A minibinder against a COQ10 START-domain protein

What is the target? It is the coenzyme Q-binding protein COQ10, START domain-containing, from the bacterium Polynucleobacter; the chain used may be one domain of it. The binder is a 90-residue minibinder.

Target sequence: MAIFTKGIIYALLLTAFWANCAAAEIAPYDLKVFVGRSGAGFQVQASYLVPVNECEAYAFLTDYEGARNIPGIRESKVIDRVGNKVQVERIVEERVLFFPINLRSILEFSEVSDRRLDFTQLEGDAKAYKGSWVLEPEKNGTRFKHHATFELETVIPLFLIKHFLENNTNKRFELMAERAAQQRLESNSGCKKSTFL
Starting binder sequence: QDSLKQFILEQLLEFEDVAENGSDEEKVEAMKKMAKKVAKEYKKRKRRRGGEDGDEDREALREFEEVLKSFLPDDDGGFDLEFLFKEALE

Structure prediction before any mutation:
């Protein structure tokens, strides 16, 4: 009699434990993404934490040509440098439903500080495109903060583009975080290497 | 061009206002109507071809189904999108 009662209690506790564990998933790199829309304009905001120091994080962000290794970016080429301004030709290929999207941009990046990068489109397929990256140190690494706004002229319904951005932007930033973490291990920055776990 | 892809685009453009401004219930109802219209158009085109599928139209229908699944909530009031499109493909 006591054995059956104890068995039932343990089963209920184990079930509750498994249910709690299943509900406590954590996003990789503490990634948070917001996609908004106002008229023909889109906003993207992202925040994620990478176990690298600020120097390594900045080296990753300013490796403009390395961006071609991110899925969807066919080309990212530095075409001019003057002072703290860097012009980058970038070609993005994506697919929304059965519509190909090909966006060419000449972006001007302003290397504002060792922890801030601003950019704007000088010419390209978007009607407007600008944004920023900000790096903030934290206990377990460097937090990457991204904000961008852009406006597209397209026959593709804008709600569908918003949906695509919501679904695919998380994956893209996760891959960027993975590459930043891997690039530290590959010793290609000239920075003192971090010891984060 | 007169293709299933173009028909789907026109339906999505008509849906855009509801997608942005509608309640969850209004969105689901409009999506159900749109899905039925697209399935009917696919069957109509298949009938024009003597009952044979066109590879382009079949692919377009399957891609459209995937998009609709990503929008529809799990509690949908008994609407079975997969059955609707499976029946159209048969």
């Amino acid at each position: 009699m006591a054995i059956f009662t104890k068995g039932i209690i343990y089963a209920l506790l184990l079930t509750a434990f498994w249910a709690n564990c299943a509900a406590a998933e954590i996003a990789p790199y503490d990634l948070k993404v917001f996609v908004g829309r106002s008229g023909a304009g889109f906003q993207v905001q992202a925040s994620y934490l990478v176990p690298v120091n600020e120097c390594e994080a900045y080296a990753f962000l300013t490796d403009y040509e390395g961006a071609r290794n991110i899925p969807g970016i066919r080309e990212s080429k530095v075409i001019d440098r003057v002072g703290n301004k860097v012009q980058v030709e970038r070609i993005v290929e994506e697919r929304v439903l059965f519509f190909p999207i090909n966006l060419r941009s000449i972006l001007e990046f302003s290397e504002v500080s060792d922890r801030r990068l601003d950019f704007t489109q000088l010419e390209g397929d978007a009607k407007a495109y600008k944004g920023s990256w900000v790096l903030e140190p934290e206990k377990n690494g460097t937090r990457f903060k991204h904000h961008a706004t852009f406006e597209l002229e397209t026959v593709i319904p804008l709600f569908l583009i918003k949906h695509f951005l919501e679904n695919n932007t998380n994956k893209r930033f996760e891959l960027m975080a993975e590459r930043a973490a891997q690039q530290r291990l590959e010793s290609n920055s000239g920075c003192k290497k971090s010891t984060f776990l | 061009q007169d293709s299933l892809k173009q028909f789907i685009l026109e339906q999505l453009l008509e849906f855009e206002d509801v997608a942005e401004n509608g309640s969850d219930e209004e969105k689901v109802e409009a999506m159900k109507k749109m899905a039925k219209k697209v399935a009917k158009e696919y069957k109509k085109r298949k009938r024009r071809r003597g009952g044979e599928d066109g590879d382009e139209d079949r692919e377009a229908l399957r891609e459209f189904e995937e998009v609709l699944k990503s929008f529809l909530p799990d509690d949908d009031g008994g609407f079975d999108l997969e059955f609707l499109f499976k029946e159209a493909l048969e």

Where does the binder sit? It covers a greasy patch of the target formed by L97, F98, F99, V155, I156, P157, L158, F159, L160 and F164, with R37, R95 and H163 adding polar character. Helices 1 and 3 of the binder make the contacts. All structures here are computer models, and each verdict on binding is computed from them, not measured. The starting binder is the first template; a mutant replaces it only when predicted to bind better.

1. Do the mutations E63T and S70Y impair predicted binding of this binder to the target? In the template, E63 on helix 3 forms a salt bridge with the target's R95 and touches F98, while S70, further along that helix, hydrogen-bonds to H163. Yes, predicted binding is severely impaired, and the template stays. The model no longer places the binder reliably, so new contacts cannot be read. Threonine has no charge to offer R95, which may contribute, but the two mutations are not separated.

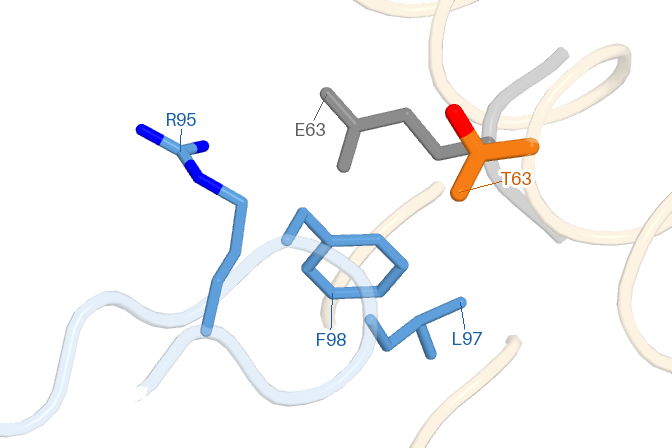
E63T in close-up, with the old side chain gray, the new one orange and target residues R95, L97 and F98 blue. Here and below, any dashes link polar atoms that lie close in one sampled model; the text counts only contacts that most of the models share.

2. Is E20Q combined with S70D a gain-of-affinity change? E20 on helix 1 forms a salt bridge with R37 and also lies against F159; S70 hydrogen-bonds to H163. No, predicted affinity is about the same, and the template is kept. Q20 still hydrogen-bonds to R37, D70 keeps the bond to H163, and the binder's E16 adds a hydrogen bond to the backbone of F159. Both new side chains are polar, which probably lets them preserve these links.

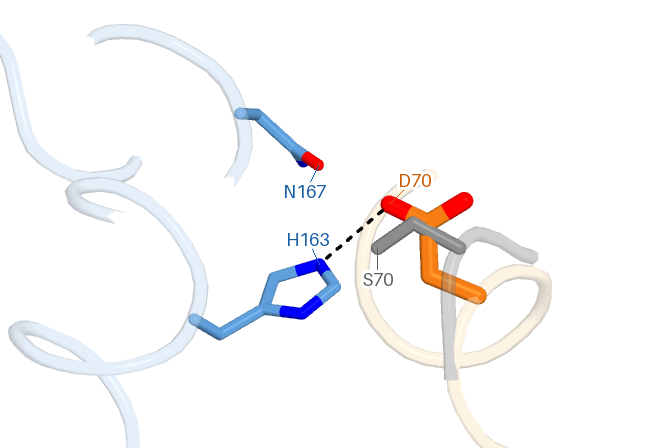
S70D in close-up, with target residues H163 and N167.

3. Predict the direction in which L13F plus S70R shifts affinity for the target. L13 on helix 1 rests against P157, and S70 bonds to H163. Downward; predicted affinity drops sharply, and the template is unchanged. The mutant has no dependable modelled position, so its contacts are unknown. Both replacements are much larger than the originals, so crowding is a plausible cause, though either mutation could be responsible.

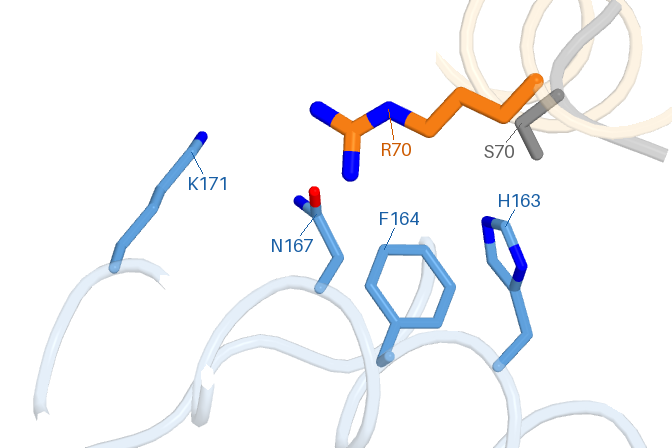
S70R in close-up, with target residues H163, F164, N167 and K171.

4. Briefly: K5N with F71Q, and predicted binding? K5, near the start of helix 1, lies along F98, while F71 on helix 3 covers F159, L160 and H163. The pair impairs it greatly, and the template stands. Again the model gives no trustworthy placement. Glutamine is polar and lacks the aromatic ring that F71 sets against this greasy surface, a likely handicap, but K5N may share the blame.

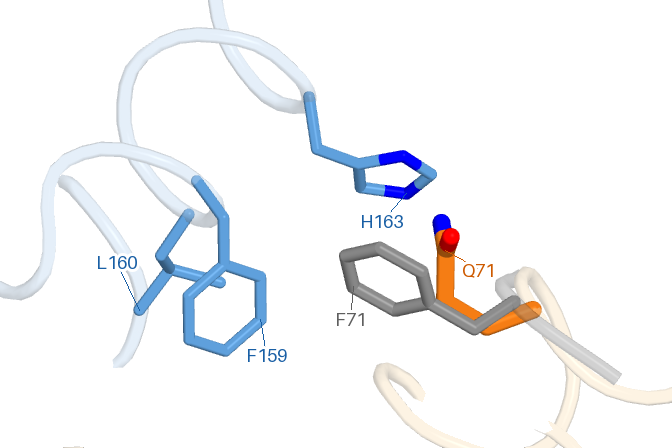
F71Q in close-up, laid onto the template's pose, with target residues F159, L160 and H163.

5. Do L13I and F71V together impair predicted binding? L13 touches P157; F71 touches F159, L160 and H163. No; predicted binding is left essentially intact, and the template remains. I13 keeps P157, while V71 reaches only F159. Elsewhere, L12 gains L160 and V67 exchanges L97 for F164, but L9 loses P157. Both new residues are still nonpolar, which probably helps the mutant hold its place.

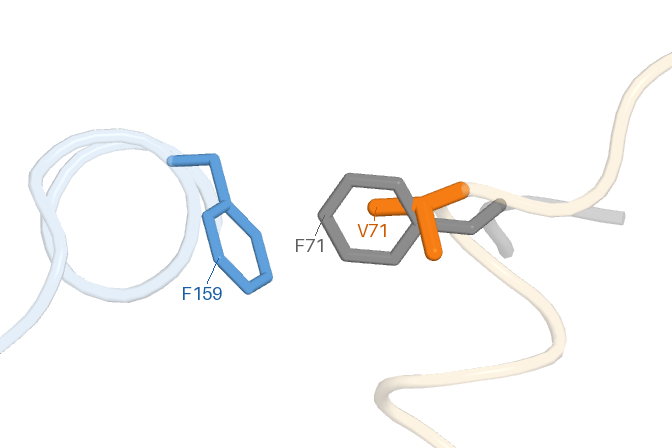
F71V in close-up, with the template laid onto the mutant's pose and target residue F159.

6. Is L12V with F15I a gain-of-affinity change? Both L12 and F15 sit on helix 1 and lie against F159. No, predicted affinity is about the same, so the template is retained. V12 touches F159 and L160, but I15 has no steady contact. L9 loses P157, E16 loses its hydrogen bond to the backbone of L158, and K5 comes close to R95, a like charge. These changes look unfavorable on balance, so the contacts do not explain the even result.

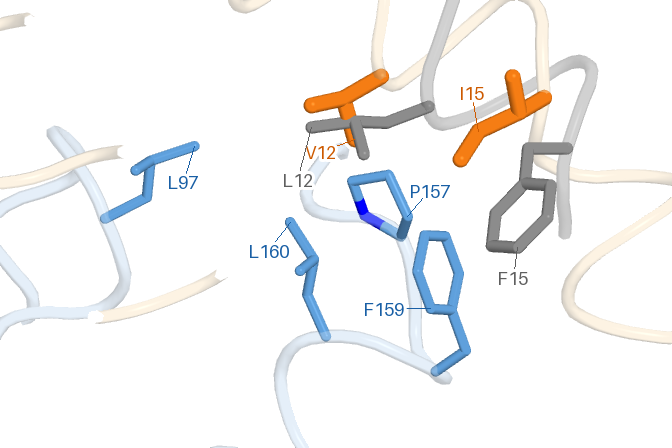
L12V and F15I in close-up, with target residues L97, P157, F159 and L160.

7. Predict the direction in which F15Y plus F71L shifts affinity. F15 lies against F159, and F71 against F159, L160 and H163. Upward; predicted affinity rises, and this mutant becomes the template, carrying both mutations forward. Y15 keeps F159, and L71 keeps F159 and H163 but not L160; L12 also loses F159. Tyrosine retains an aromatic ring and leucine a nonpolar side chain, which may explain why the main contacts persist. The contacts do not show where the gain comes from, or which mutation supplies it.

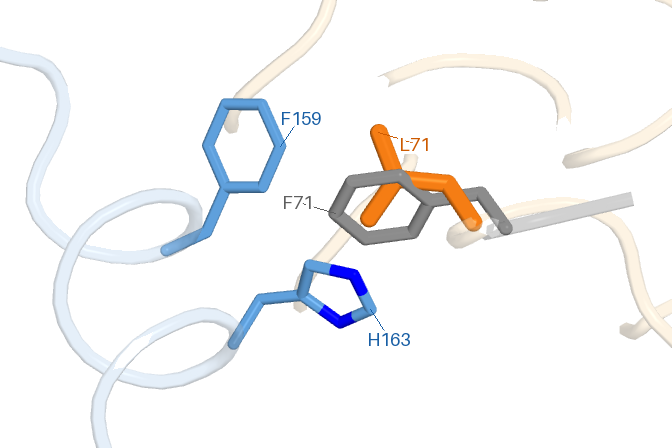
F71L in close-up, with the template laid onto the mutant's pose and target residues F159 and H163.

8. Briefly: L9T with E16M, and predicted binding? L9 on helix 1 touches F99 and P157. E16, two turns along, forms a salt bridge with R37, hydrogen-bonds to the backbone of L158 and lies against F159. The pair impairs it greatly, and the template stays. No reliable placement emerges. Methionine cannot replace the negative charge facing R37, a probable cost, although L9T may also matter.

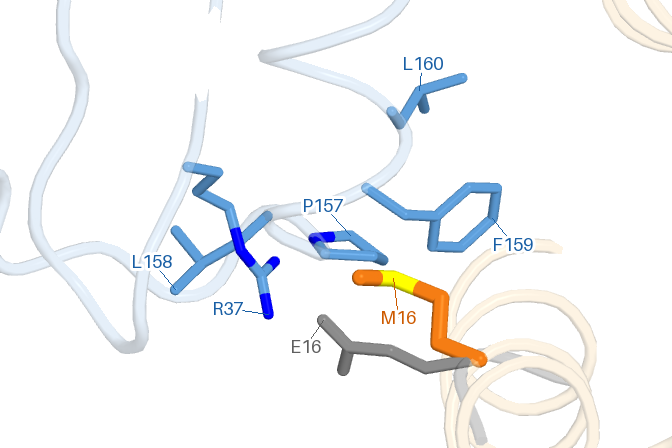
E16M in close-up, laid onto the template's pose, with target residues R37, P157, L158, F159 and L160.

9. Does L13Q, on its own, impair predicted binding? L13 rests against P157. No, it improves predicted binding, and the mutant becomes the template. Q13 still touches P157 and its side chain now hydrogen-bonds to the backbone of V155. E16 gains P157 but loses its salt bridge with R37, A60 gains F98, and L9 loses P157. With no other mutation present, the gain belongs to L13Q; the new hydrogen bond, which leucine could not make, is the likely reason.

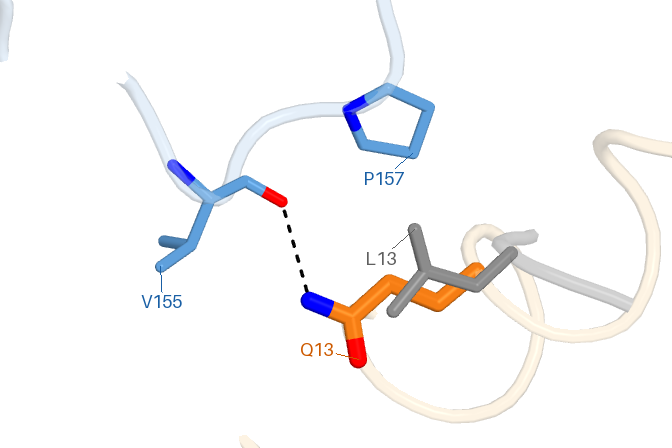
L13Q in close-up, with target residues V155 and P157.

10. Is L12M with A19I a gain-of-affinity change? L12 only grazes L97, F99, P157, F159 and L160, while A19, also on helix 1, lies against F159. No, the pair reduces predicted affinity, and the template is kept. M12 settles against L97, F159 and L160, and I19 keeps F159. E20 gains F159, including a hydrogen bond to its backbone, and V67 gains L160. However, Y15 loses F159 and A60 loses F98. The larger side chains may disturb those neighbors, but the contacts do not settle the matter.

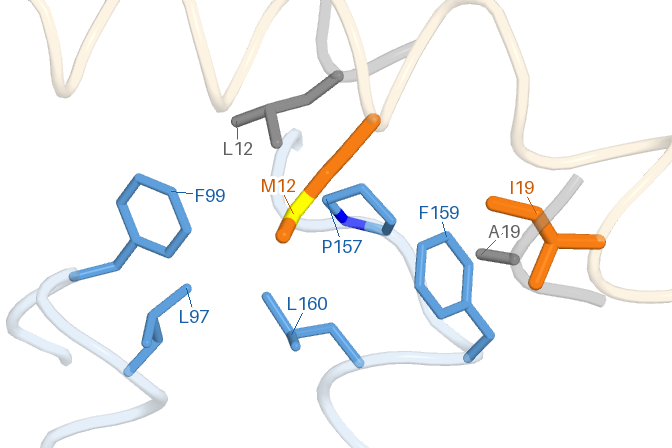
L12M and A19I in close-up, with target residues L97, F99, P157, F159 and L160.

11. Predict the direction in which E16M plus E20L shifts affinity. E16 touches P157 and F159 and hydrogen-bonds to the backbone of L158; E20 forms the salt bridge with R37. Downward; predicted affinity falls steeply, and the template is unchanged. The mutant cannot be placed with confidence. Neither methionine nor leucine can supply a negative charge for R37, which is probably part of the problem.

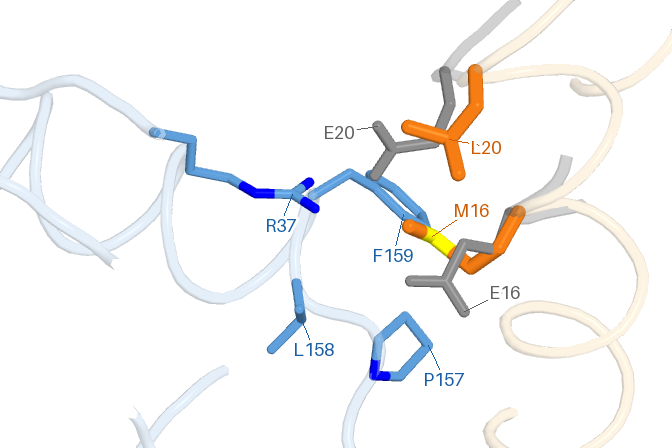
E16M and E20L in close-up, laid onto the template's pose, with target residues R37, P157, L158 and F159.

12. Briefly: L9I with E63G, and predicted binding? L9 touches F99, and E63 pairs with R95 while touching F98. The pair impairs it, and the template stays. I9 lies against both F98 and F99, and E16 regains its salt bridge with R37, but G63 merely brushes L97 and A60 loses F98. Glycine has no side chain with which to hold R95, so that lost salt bridge is the likelier cause.

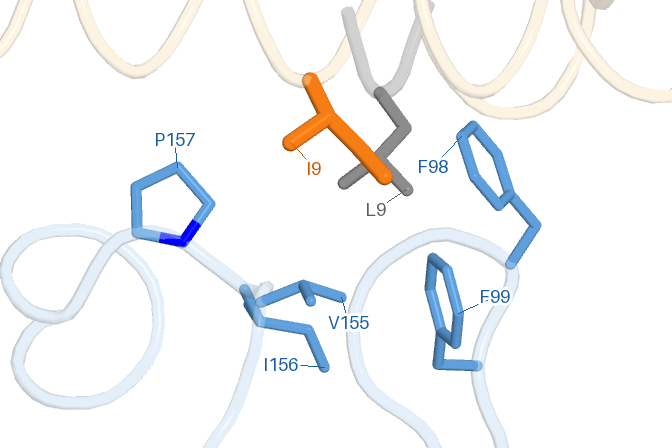
L9I in close-up, with target residues F98, F99, V155, I156 and P157.

13. Do L9V and E16L impair predicted binding? L9 touches F99; E16 touches P157 and F159 and hydrogen-bonds to the backbone of L158. Yes, predicted binding is severely impaired, and the template remains. No dependable pose is available to compare. Leucine's side chain cannot form the hydrogen bond that E16 makes, a plausible reason, but L9V is not ruled out.

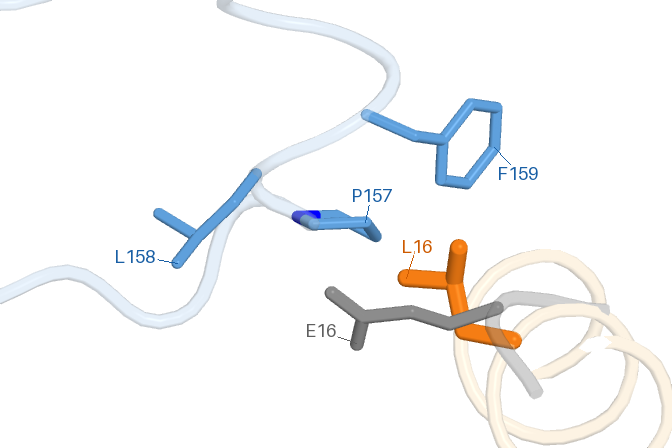
E16L in close-up, laid onto the template's pose, with target residues P157, L158 and F159.

14. Is L9E with S70P a gain-of-affinity change? L9 rests against F99, and S70 hydrogen-bonds to H163. No, it greatly reduces predicted affinity, and the template is retained. The binder's position is again uncertain. A charged residue suits the greasy surface around F99 poorly, and proline tends to disrupt helices, so either mutation could be at fault.

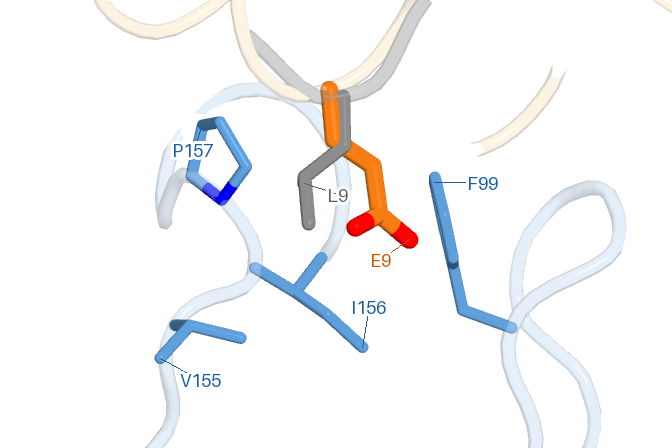
L9E in close-up, laid onto the template's pose, with target residues F99, V155, I156 and P157.

15. Predict the direction in which Q6E, alone, shifts affinity. Q6 is on helix 1 but has no steady contact with the target. Neither direction; predicted affinity is about the same, and the template stays. E6 has no steady contact either, so the added charge probably has little to act on.

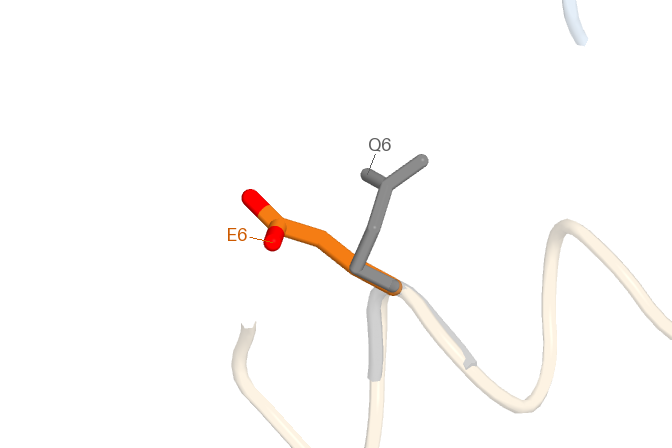
Q6E in close-up, with the template laid onto the mutant's pose and no target residue near enough to be drawn.

16. Briefly: L4F with A60M, and predicted binding? L4 on helix 1 has no steady target contact, while A60 on helix 3 touches F98. The pair improves it, and the mutant becomes the template with both mutations. M60 still lies against F98, F4 makes no steady contact, and K5 gains F99. Methionine's larger nonpolar side chain probably suits F98 better than alanine, though a share from L4F cannot be excluded.

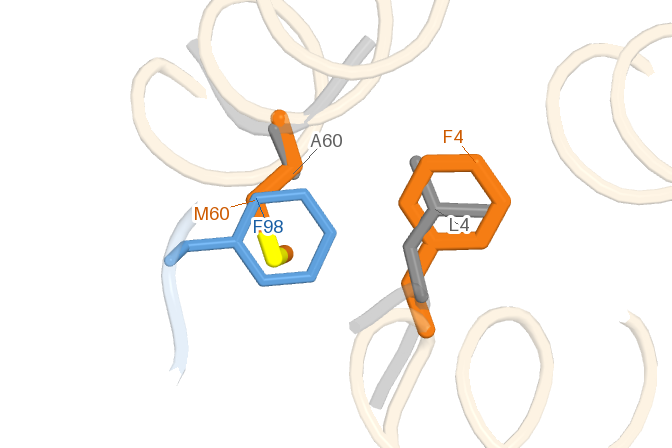
A60M and L4F in close-up, with target residue F98.

17. Do D2M and V67A impair predicted binding? D2, in the loop before helix 1, has no steady target contact; V67 on helix 3 touches L97 and F164. No; predicted binding is left about the same, and the template is kept. M2 still makes no steady contact, and A67 keeps F164 but gives up L97. Alanine is smaller yet still nonpolar, which may be enough here.

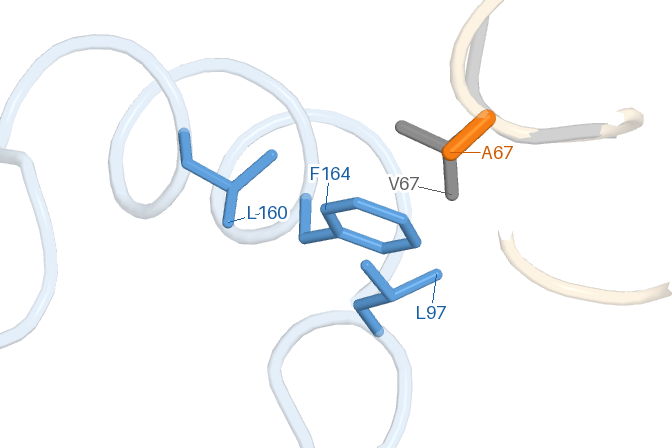
V67A in close-up, with target residues L97, L160 and F164.

18. Is E63K with L71K a gain-of-affinity change? E63 forms the salt bridge with R95 and touches F98, while L71 lies against H163. No, the pair reduces predicted affinity, and the template stands. K63 keeps F98 but loses the salt bridge, K71 only skims F159 and H163, V67 loses L97, and S70 loses its bond to H163. Placing a positive charge near R95 is a likely drawback, though L71K may add to the loss.

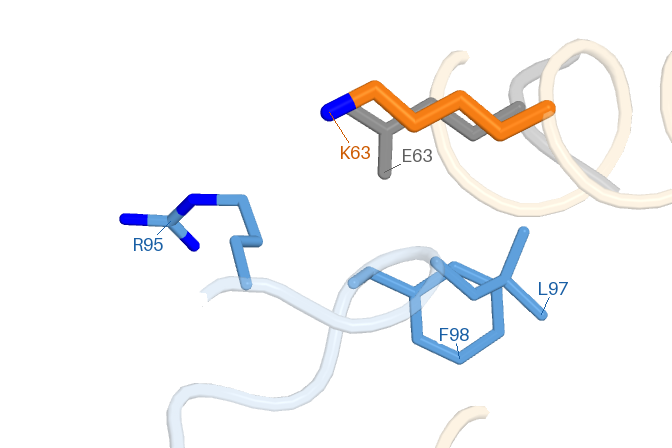
E63K in close-up, with target residues R95, L97 and F98.

Which design is best overall? It is the mutant from paragraph 16, which carries L4F, L13Q, F15Y, A60M and F71L and is predicted to bind far better than the starting binder.

Final binder sequence: QDSFKQFILEQLQEYEDVAENGSDEEKVEAMKKMAKKVAKEYKKRKRRRGGEDGDEDREMLREFEEVLKSLLPDDDGGFDLEFLFKEALE

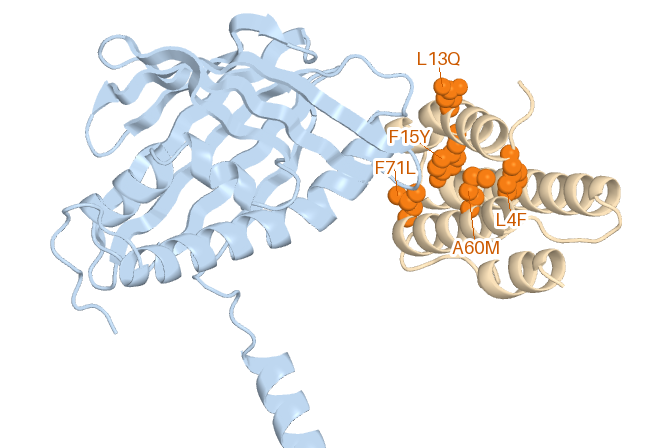
The whole final complex, with the target pale blue, the binder pale orange and the side chains that differ from the start as orange spheres.

What does this target want from a binder? The predictions favor a largely nonpolar surface with a few well-placed polar groups. On helix 1, position 9 seems to need a nonpolar side chain against F99, with leucine the safest choice, since every replacement came with a loss, though always alongside another mutation. Position 13 gives the clearest lesson: glutamine, tested alone, improves on leucine. Position 15 does well with an aromatic residue against F159, although isoleucine was tolerated. Position 16 favors glutamate, as methionine and leucine both coincided with large losses. At position 20, a polar partner for R37 looks sensible, and glutamine served about as well as glutamate.

On helix 3, position 60 appears to suit methionine against F98, and position 63 favors glutamate facing R95; threonine, glycine and lysine all accompanied losses. Position 70 favors a small polar residue, serine or aspartate, near H163, and position 71 a nonpolar one such as leucine. What should be avoided? The predictions disfavor positive charge near R95, polar or charged residues at position 71, and bulky residues or proline at position 70. Most of these warnings come from paired mutations, so they remain tentative.